# Fitting an antibody Fv to a bacterial DUF3806 domain protein

This site on a bacterial DUF3806 domain-containing protein mixes hydrophobic helical surface with acidic and basic side chains. A binder must cover the nonpolar parts without stranding polar groups that give up their water. All structures and binding outcomes here are computed predictions, not measurements.

Target: MANNSNELIDDNYEHYEEDVDGKKIYFKVAETEMTKQEFSDLSEDDCEFIFQCLLLADDLLKKHTDGESLNSYSTVTLDNLIDLYNEDPKIFDCTKNGFINSIGAAFGHFLNKNLGTKWIVITDEYGDDFSCQIDELNLRAFPLNSVAKAIEQKREGSLETIYLLIKRQKAELEAEL

Starting Fv: VH: EVKLLESGPGLVQPSQTLSLTCTVSGFSITSDAFSWVRQPPGKGLEWIAAIFADGSTKYNSALKSRLSINRDTSKSQVFLKMNSLQTEDTAIYFCTRDQGFTGLDYWGPGTMVTVSS VL: DIQMTQSPPSLSASLGDKVTITCQASQDTFGILAWYQQKPGKAPRQLIRYASILELGTPSRFSGSGSGRDFSFSISNVASEDIASYYCLQFVYPYTFGAGTKLEIK

A model of the two together, with the target as the first chain:
Amino acid sequence: MANNSNELIDDNYEHYEEDVDGKKIYFKVAETEMTKQEFSDLSEDDCEFIFQCLLLADDLLKKHTDGESLNSYSTVTLDNLIDLYNEDPKIFDCTKNGFINSIGAAFGHFLNKNLGTKWIVITDEYGDDFSCQIDELNLRAFPLNSVAKAIEQKREGSLETIYLLIKRQKAELEAEL
Amino acid sequence: EVKLLESGPGLVQPSQTLSLTCTVSGFSITSDAFSWVRQPPGKGLEWIAAIFADGSTKYNSALKSRLSINRDTSKSQVFLKMNSLQTEDTAIYFCTRDQGFTGLDYWGPGTMVTVSS
Amino acid sequence: DIQMTQSPPSLSASLGDKVTITCQASQDTFGILAWYQQKPGKAPRQLIRYASILELGTPSRFSGSGSGRDFSFSISNVASEDIASYYCLQFVYPYTFGAGTKLEIK
Repeated sequence: MANNSNELIDDNYEHYEEDVDGKKIYFKVAETEMTKQEFSDLSEDDCEFIFQCLLLADDLLKKHTDGESLNSYSTVTLDNLIDLYNEDPKIFDCTKNGFINSIGAAFGHFLNKNLGTKWIVITDEYGDDFSCQIDELNLRAFPLNSVAKAIEQKREGSLETIYLLIKRQKAELEAEL
Repeated sequence: EVKLLESGPGLVQPSQTLSLTCTVSGFSITSDAFSWVRQPPGKGLEWIAAIFADGSTKYNSALKSRLSINRDTSKSQVFLKMNSLQTEDTAIYFCTRDQGFTGLDYWGPGTMVTVSS
Repeated sequence: DIQMTQSPPSLSASLGDKVTITCQASQDTFGILAWYQQKPGKAPRQLIRYASILELGTPSRFSGSGSGRDFSFSISNVASEDIASYYCLQFVYPYTFGAGTKLEIK
């Protein structure tokens, strides 16, 4: 499921139960808020920011995994890095925001390559967020926010679980077409 | 239907300024990015400029000092200006919708610009 | 700036052949790379995004692969309609094309 904890209205929070490989997984889902949102392609600075985040993500993968890089990683790889960060952030040569943004960009990059989403900026009265979307399906993920929640709030759920839920939602939306 | 259509002067003289227009229909000029790509006769493609949804711009490093890209959102038009034309600027100029990391997915038919005395 | 070295500059193939075109980036692009087909007198058409993902309407005989800085584009079972020039493009500012490959059919 998409991780929407930074939405303006928190009245759409739901508890969600998912059966994955015979295990029940509990996690919370913030429904997309009902406020007006504006959608735009990335600015010049946004494109540069995302790519710099990908460069750092590649460096973190090479340093902290056994042979992985941004050219060969998975959502499980990213979840393992998040677990390591939560255990001992000092082993990483970056700030907390640097870690969140880089791993979040790597997650968004993964979504784009595997689900056919693309980067966009979503703006509301509280600010801008990076999202990965398929506009025709009204399907949106917030990969930087997903990592931020995992680091700052210790939220249940993993990037792997979020990916699988988005993948299922995509398939359901495509079947309705 | 999404359409991009380039228009320009055709023939220009060296040292003059090129002005090209891309007329856009079928999607919002303020929520999408656009690029200009050129192709000299018999040669390859060269990206030259982009204008982003927020109005920010990027230019080919070798051409940057001679280029400006602008838009008129009320007319759904994107403009390219190139100063100090040289014969090497002779090319077909394409307007294309720029999807960032995803690619250039819609192209106009191009407009030929010949720089000659 | 990232430079794209594309080879070969031209290919001659028989119908039904498999052909392969390569691009090498001067630095890692993380697969943020597309392949274009340009038929004579026409605008380019994007065939592949993210190095390997076929665009809608791209025939399955086209493929792309690559990791790091090295990328390949292949046409299996070459057909007469594949007579075109082919380009790679990387999308890290400033964008740069490979020099192109002209495919001819014997």

H: and L: mark the binder's heavy and light chains, each numbered sequentially; unprefixed residues belong to the target. Each mutant is compared with the parent, the best design so far, which stays unless a replacement is stated.

## CDR-H3 and the light-chain loops

Problem: Is predicted binding diminished by F to V at position H:101 with I to Q at L:53?

Solution: Yes, greatly. The pose changes. H:F101 packs against C47, I50 and W119, whereas valine meets C47 and F51. In CDR-L2, glutamine loses isoleucine's contact with K113. Either substitution could be responsible.

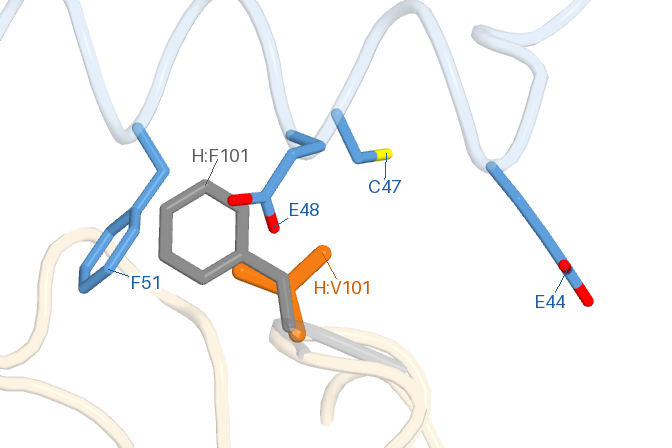
F to V at H:101 near C47 and F51, with the old side chain gray, the new orange and target residues blue. Throughout, dashed lines are the polar contacts of just the one model drawn; the discussion ignores those that don't recur across predictions.

Problem: Is F to W at H:101 with F to V at L:30 predicted to strengthen or weaken binding?

Solution: Weaken it sharply, leaving no reliable pose. In the parent, L:F30 spans F51, L54, L55, D58 and L70. Valine may cover too little of this patch, and tryptophan may crowd its own site.

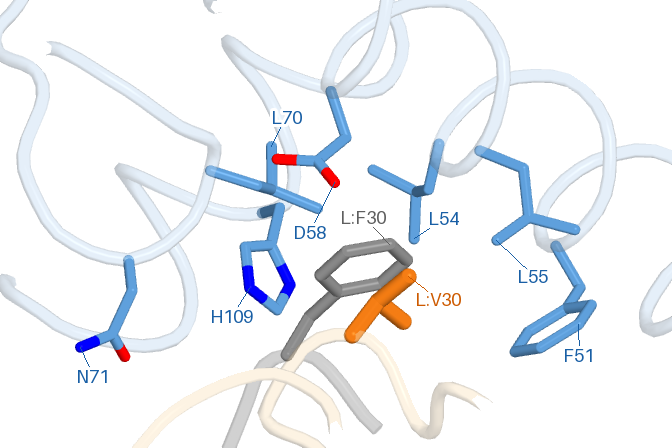
F to V at L:30 beside F51, L54, L55 and L70.

Problem: Does the mutant with F to Q at H:101 and F to L at L:30 lose predicted affinity?

Solution: Yes, a great deal. In an altered pose, glutamine lies against K118 and W119 and hydrogen-bonds to the W119 backbone. Leucine abandons the F51 patch for K118, suggesting that hydrophobicity alone cannot replace the ring.

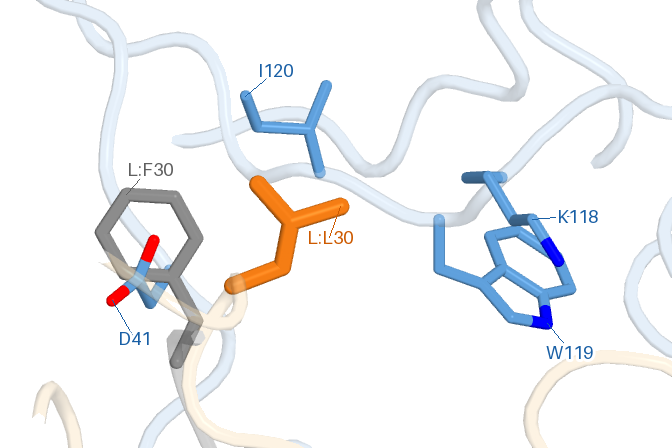
F to L at L:30 near K118 and W119.

## CDR-H2 and the neighbouring loops

Problem: Rate F to N at H:52 with K to I at H:58 for predicted binding.

Solution: Very harmful, most likely. No dependable pose emerges. The substitutions remove a ring resting on S43 and E44 and a salt bridge to E44, plausibly leaving that carboxylate poorly compensated.

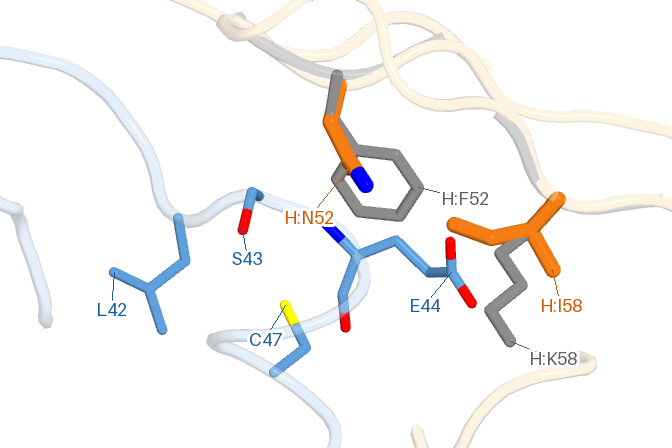
F to N at H:52 and K to I at H:58, overlaid near S43 and E44.

Problem: Is predicted binding lower or higher after T to R at L:29 and G to R at L:31?

Solution: Much lower, with the pose uncertain. The original residues only graze F51 and N71, respectively. Two long cations flanking L:F30 may crowd or reshape CDR-L1.

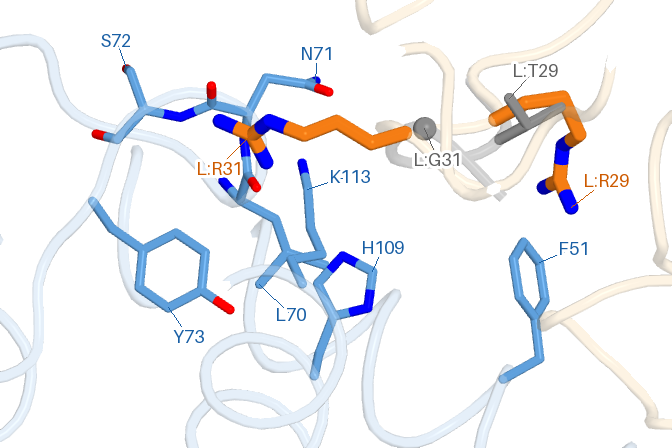
Arginine substitutions at L:29 and L:31, overlaid near F51 and N71.

Problem: Is predicted binding diminished by F to H at H:52 with K to H at H:58?

Solution: Yes, diminished. H:H52 keeps the packing on S43 and E44, and both histidines hydrogen-bond to E44, H:H52 through the target's backbone. The salt bridge disappears, however, and mostly neutral histidine probably compensates poorly for lysine's charge.

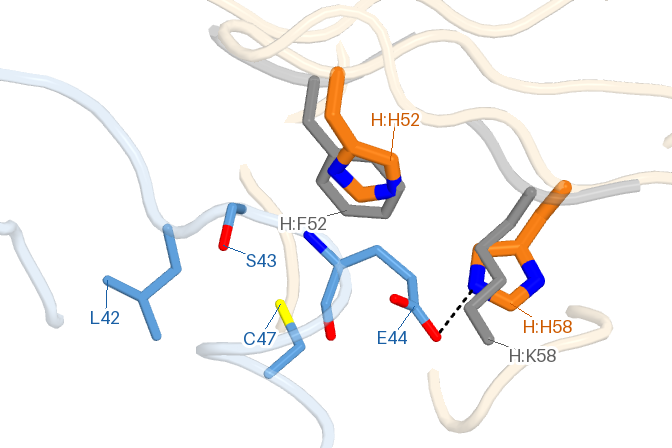
Histidine substitutions at H:52 and H:58 beside S43 and E44.

Problem: Is A to S at H:33 with I to M at L:32 predicted to strengthen or weaken binding?

Solution: Weaken it greatly. The mutant has no trustworthy pose. H:A33 only brushes D41, while L:I32 packs against F51 and H109. Flexible methionine may fit there less well, though this pair cannot establish that.

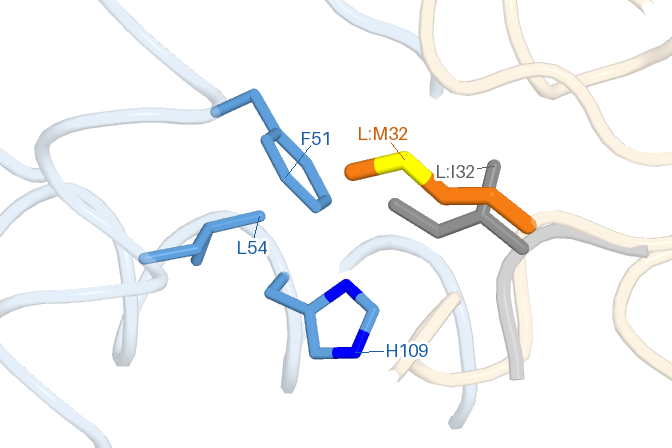
I to M at L:32, overlaid near F51, L54 and H109.

## CDR-L1 and CDR-L2

Problem: Does the mutant with F to Y at L:30 and R to S at L:49 lose predicted affinity?

Solution: Yes, heavily. Tyrosine retains F51, L55, L70 and the backbone hydrogen bond to H109, but loses L54 and D58. Its hydroxyl may suit this largely nonpolar patch poorly. The framework serine also gives up arginine's faint contact with G116.

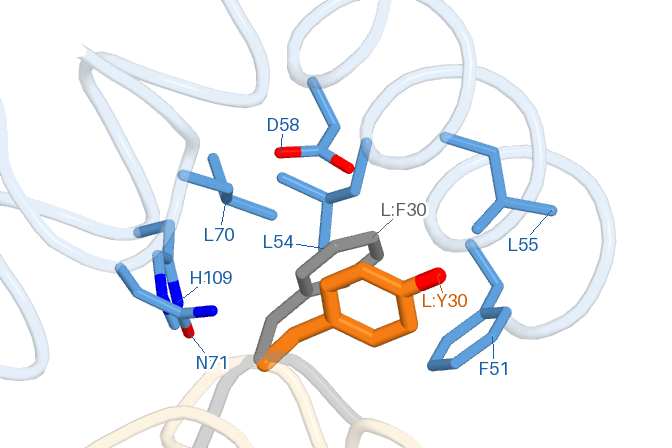
F to Y at L:30 among F51, L54, L55, D58 and L70.

Problem: Rate S to D at H:31 with Y to F at L:50 for predicted binding.

Solution: Strongly harmful, most likely, and the pose is unresolved. H:S31 pairs backbone to backbone with D41, which aspartate could repel. L:Y50 packs on H109, N112 and K113 and hydrogen-bonds to N112, a bond that may need its hydroxyl.

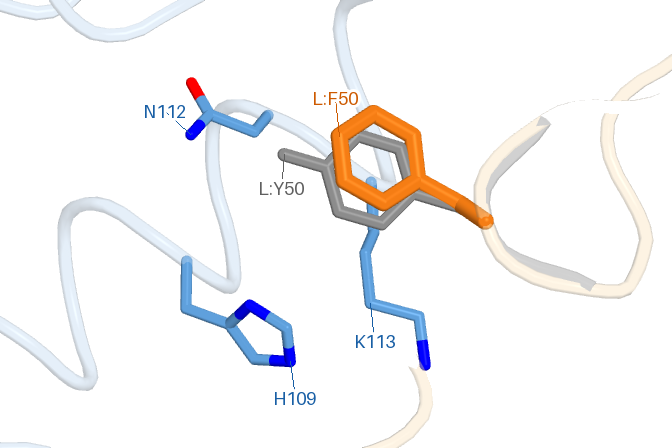
Y to F at L:50, overlaid near H109, N112 and K113.

Problem: Is predicted binding lower or higher after D to E at L:28 and G to N at L:31?

Solution: Far lower, without a credible pose. L:D28 hydrogen-bonds to N71 despite lying near acidic D58. Glutamate keeps that charge but changes the reach, while asparagine may strain a loop that needs glycine.

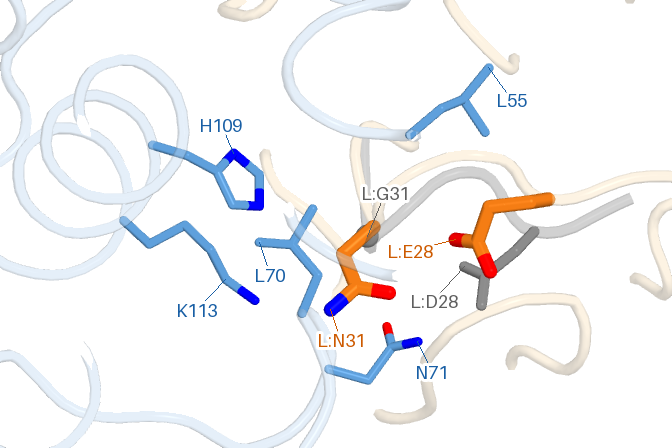
D to E at L:28 and G to N at L:31, overlaid near L70 and N71.

## The heavy-chain loops and light-chain rim

Problem: Is predicted binding diminished by D to N at H:32 with F to Q at H:101?

Solution: No, it is about the same. Asparagine removes a like charge near D41. Glutamine only skims I50, L54, N112 and W119, H:T102 gains packing on K118, and H:S31 loses its backbone bond to D41. Gains and losses may cancel. This tolerance also points to L:30 as the likelier trouble in the earlier glutamine and leucine pairing.

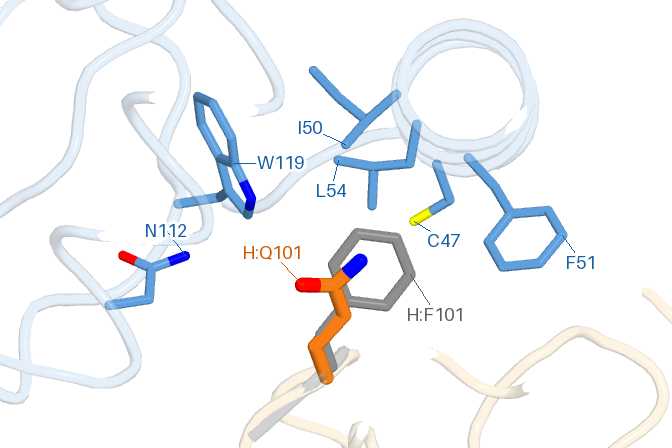
F to Q at H:101 near I50, L54, N112 and W119.

Problem: Is I to L at L:53 with V to I at L:92 predicted to strengthen or weaken binding?

Solution: Strengthen it, so this mutant becomes the parent. Leucine trades packing on K113 for light touches on N112, K113 and G116. In CDR-L3, isoleucine keeps valine's contact with F51 and may fill the space better, but the contacts do not clearly explain the gain.

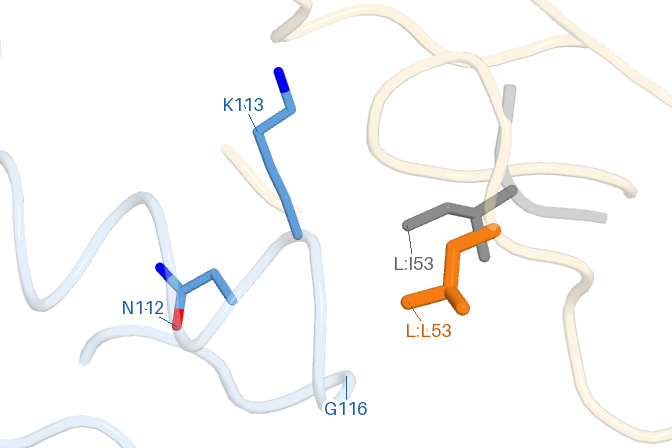
I to L at L:53 beside N112, K113 and G116.

Problem: Does the mutant with S to K at H:31 and D to N at H:32 lose predicted affinity?

Solution: No, it is essentially preserved. Lysine keeps the S40 packing and D41 backbone bond and adds a salt bridge to E38, while asparagine again removes the like charge. Neither yields a net gain, perhaps because water screens these charges.

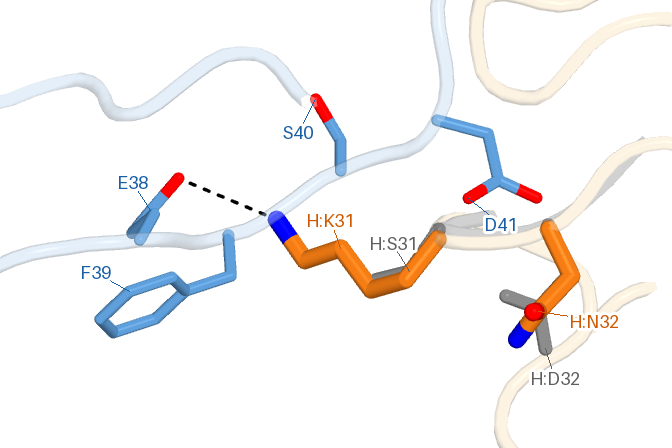
S to K at H:31 and D to N at H:32 beside E38, S40 and D41.

Problem: Rate T to I at H:102 with D to Y at L:28 for predicted binding.

Solution: Severely harmful, most likely. No convincing pose remains. H:T102 merely grazes K118, whereas L:D28 hydrogen-bonds to N71. Tyrosine, like glutamate, may be too long to preserve that bond.

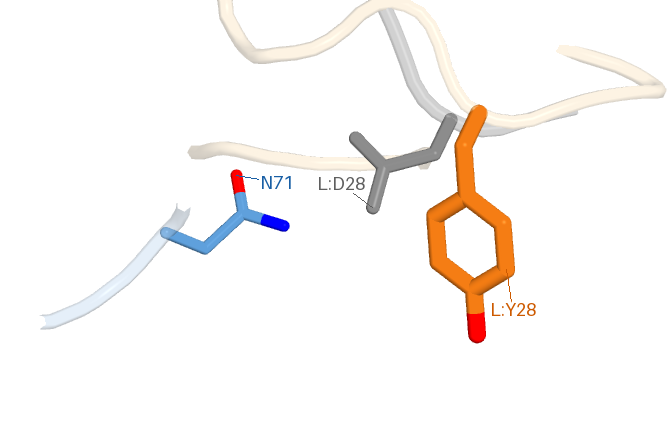
D to Y at L:28, overlaid near N71.

Problem: Is predicted binding lower or higher after T to Y at H:102 and Y to K at L:50?

Solution: Much lower, and the placement is unreliable. Lysine replaces the ring lying on H109, N112 and K113 with a charge that K113 could repel. The new tyrosine may also be too bulky beside K118.

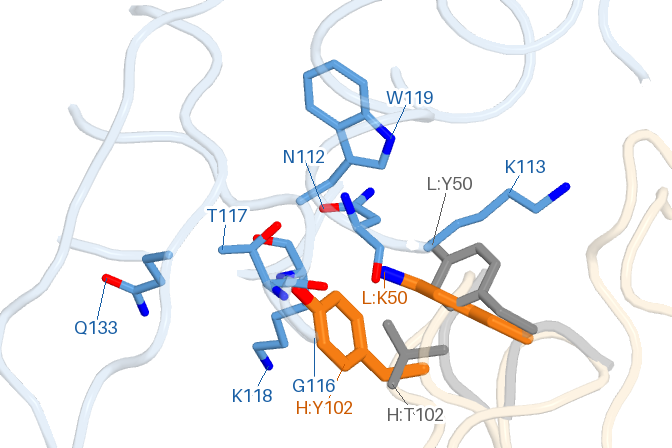
Y to K at L:50 and T to Y at H:102, overlaid near N112, K113 and K118.

Problem: Is predicted binding diminished by F to S at L:30 with Y to W at L:50?

Solution: Yes, drastically, with no settled pose. Serine is probably too small and polar to cover F51, L54, L55 and L70. Tryptophan stays aromatic but may not reproduce tyrosine's bond to N112.

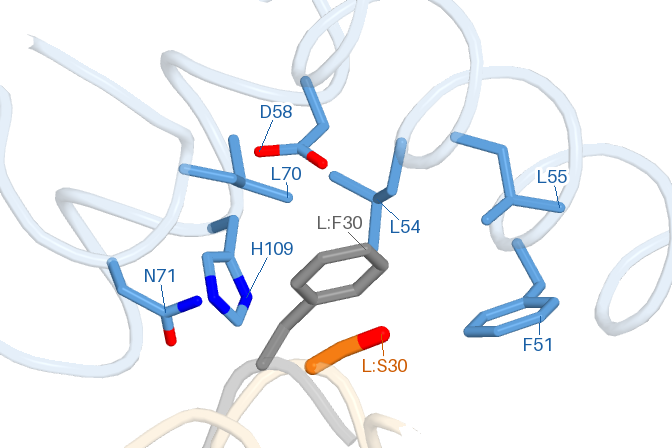
F to S at L:30, overlaid near F51, L54, L55 and L70.

Problem: Is A to S at H:33 with G to N at H:100 predicted to strengthen or weaken binding?

Solution: Strengthen it, and this mutant becomes the parent. Serine keeps the backbone hydrogen bond that alanine makes to D41 in the preceding parent. Where glycine has no stable contact, asparagine bonds to the L42 backbone and packs on C47. That makes it the likelier contributor, although neither substitution is tested alone.

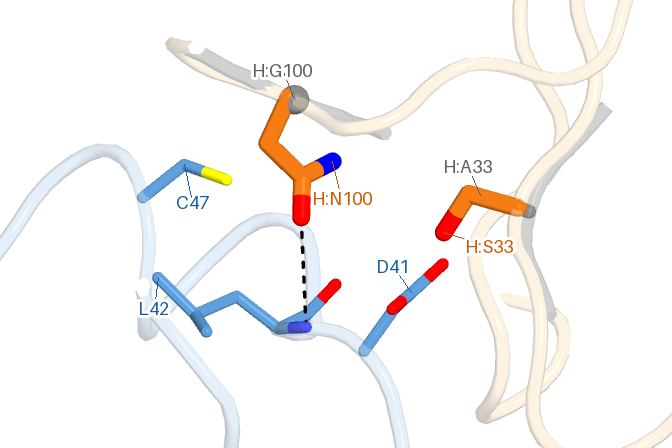
A to S at H:33 and G to N at H:100 beside D41, L42 and C47.

## The whole interface

The best design carries H:S33, H:N100, L:L53 and L:I92. Its modelled interface is confident, and its predicted binding far exceeds the starting Fv's.

Final Fv: VH: EVKLLESGPGLVQPSQTLSLTCTVSGFSITSDSFSWVRQPPGKGLEWIAAIFADGSTKYNSALKSRLSINRDTSKSQVFLKMNSLQTEDTAIYFCTRDQNFTGLDYWGPGTMVTVSS VL: DIQMTQSPPSLSASLGDKVTITCQASQDTFGILAWYQQKPGKAPRQLIRYASLLELGTPSRFSGSGSGRDFSFSISNVASEDIASYYCLQFIYPYTFGAGTKLEIK

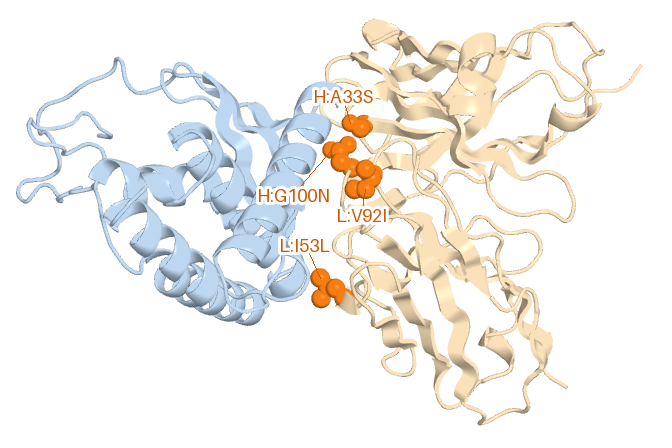
The final complex, with the target pale blue, the binder pale orange and substituted side chains as orange spheres.

The predictions favor two light-chain aromatics: phenylalanine at L:30 over the F51 patch, and tyrosine at L:50 against H109, N112 and K113. Aliphatic side chains at L:32, L:53 and L:92 support them. H:F101 covers the hydrophobic surface around I50 and W119, although glutamine is tolerated in one pairing.

Around these, the models favor short polar groups, with L:D28 bonding to N71 and H:N100 to the L42 backbone, plus H:F52 and positively charged H:K58 at E44. CDR-H1 holds D41 through hydrogen bonds involving the backbone, and improving its charge match brings no evident benefit.

On the evidence of these paired substitutions, the predictions argue against replacing L:F30 or L:Y50, removing the E44 salt bridge, or adding bulk at L:28, L:29, L:31 or H:102.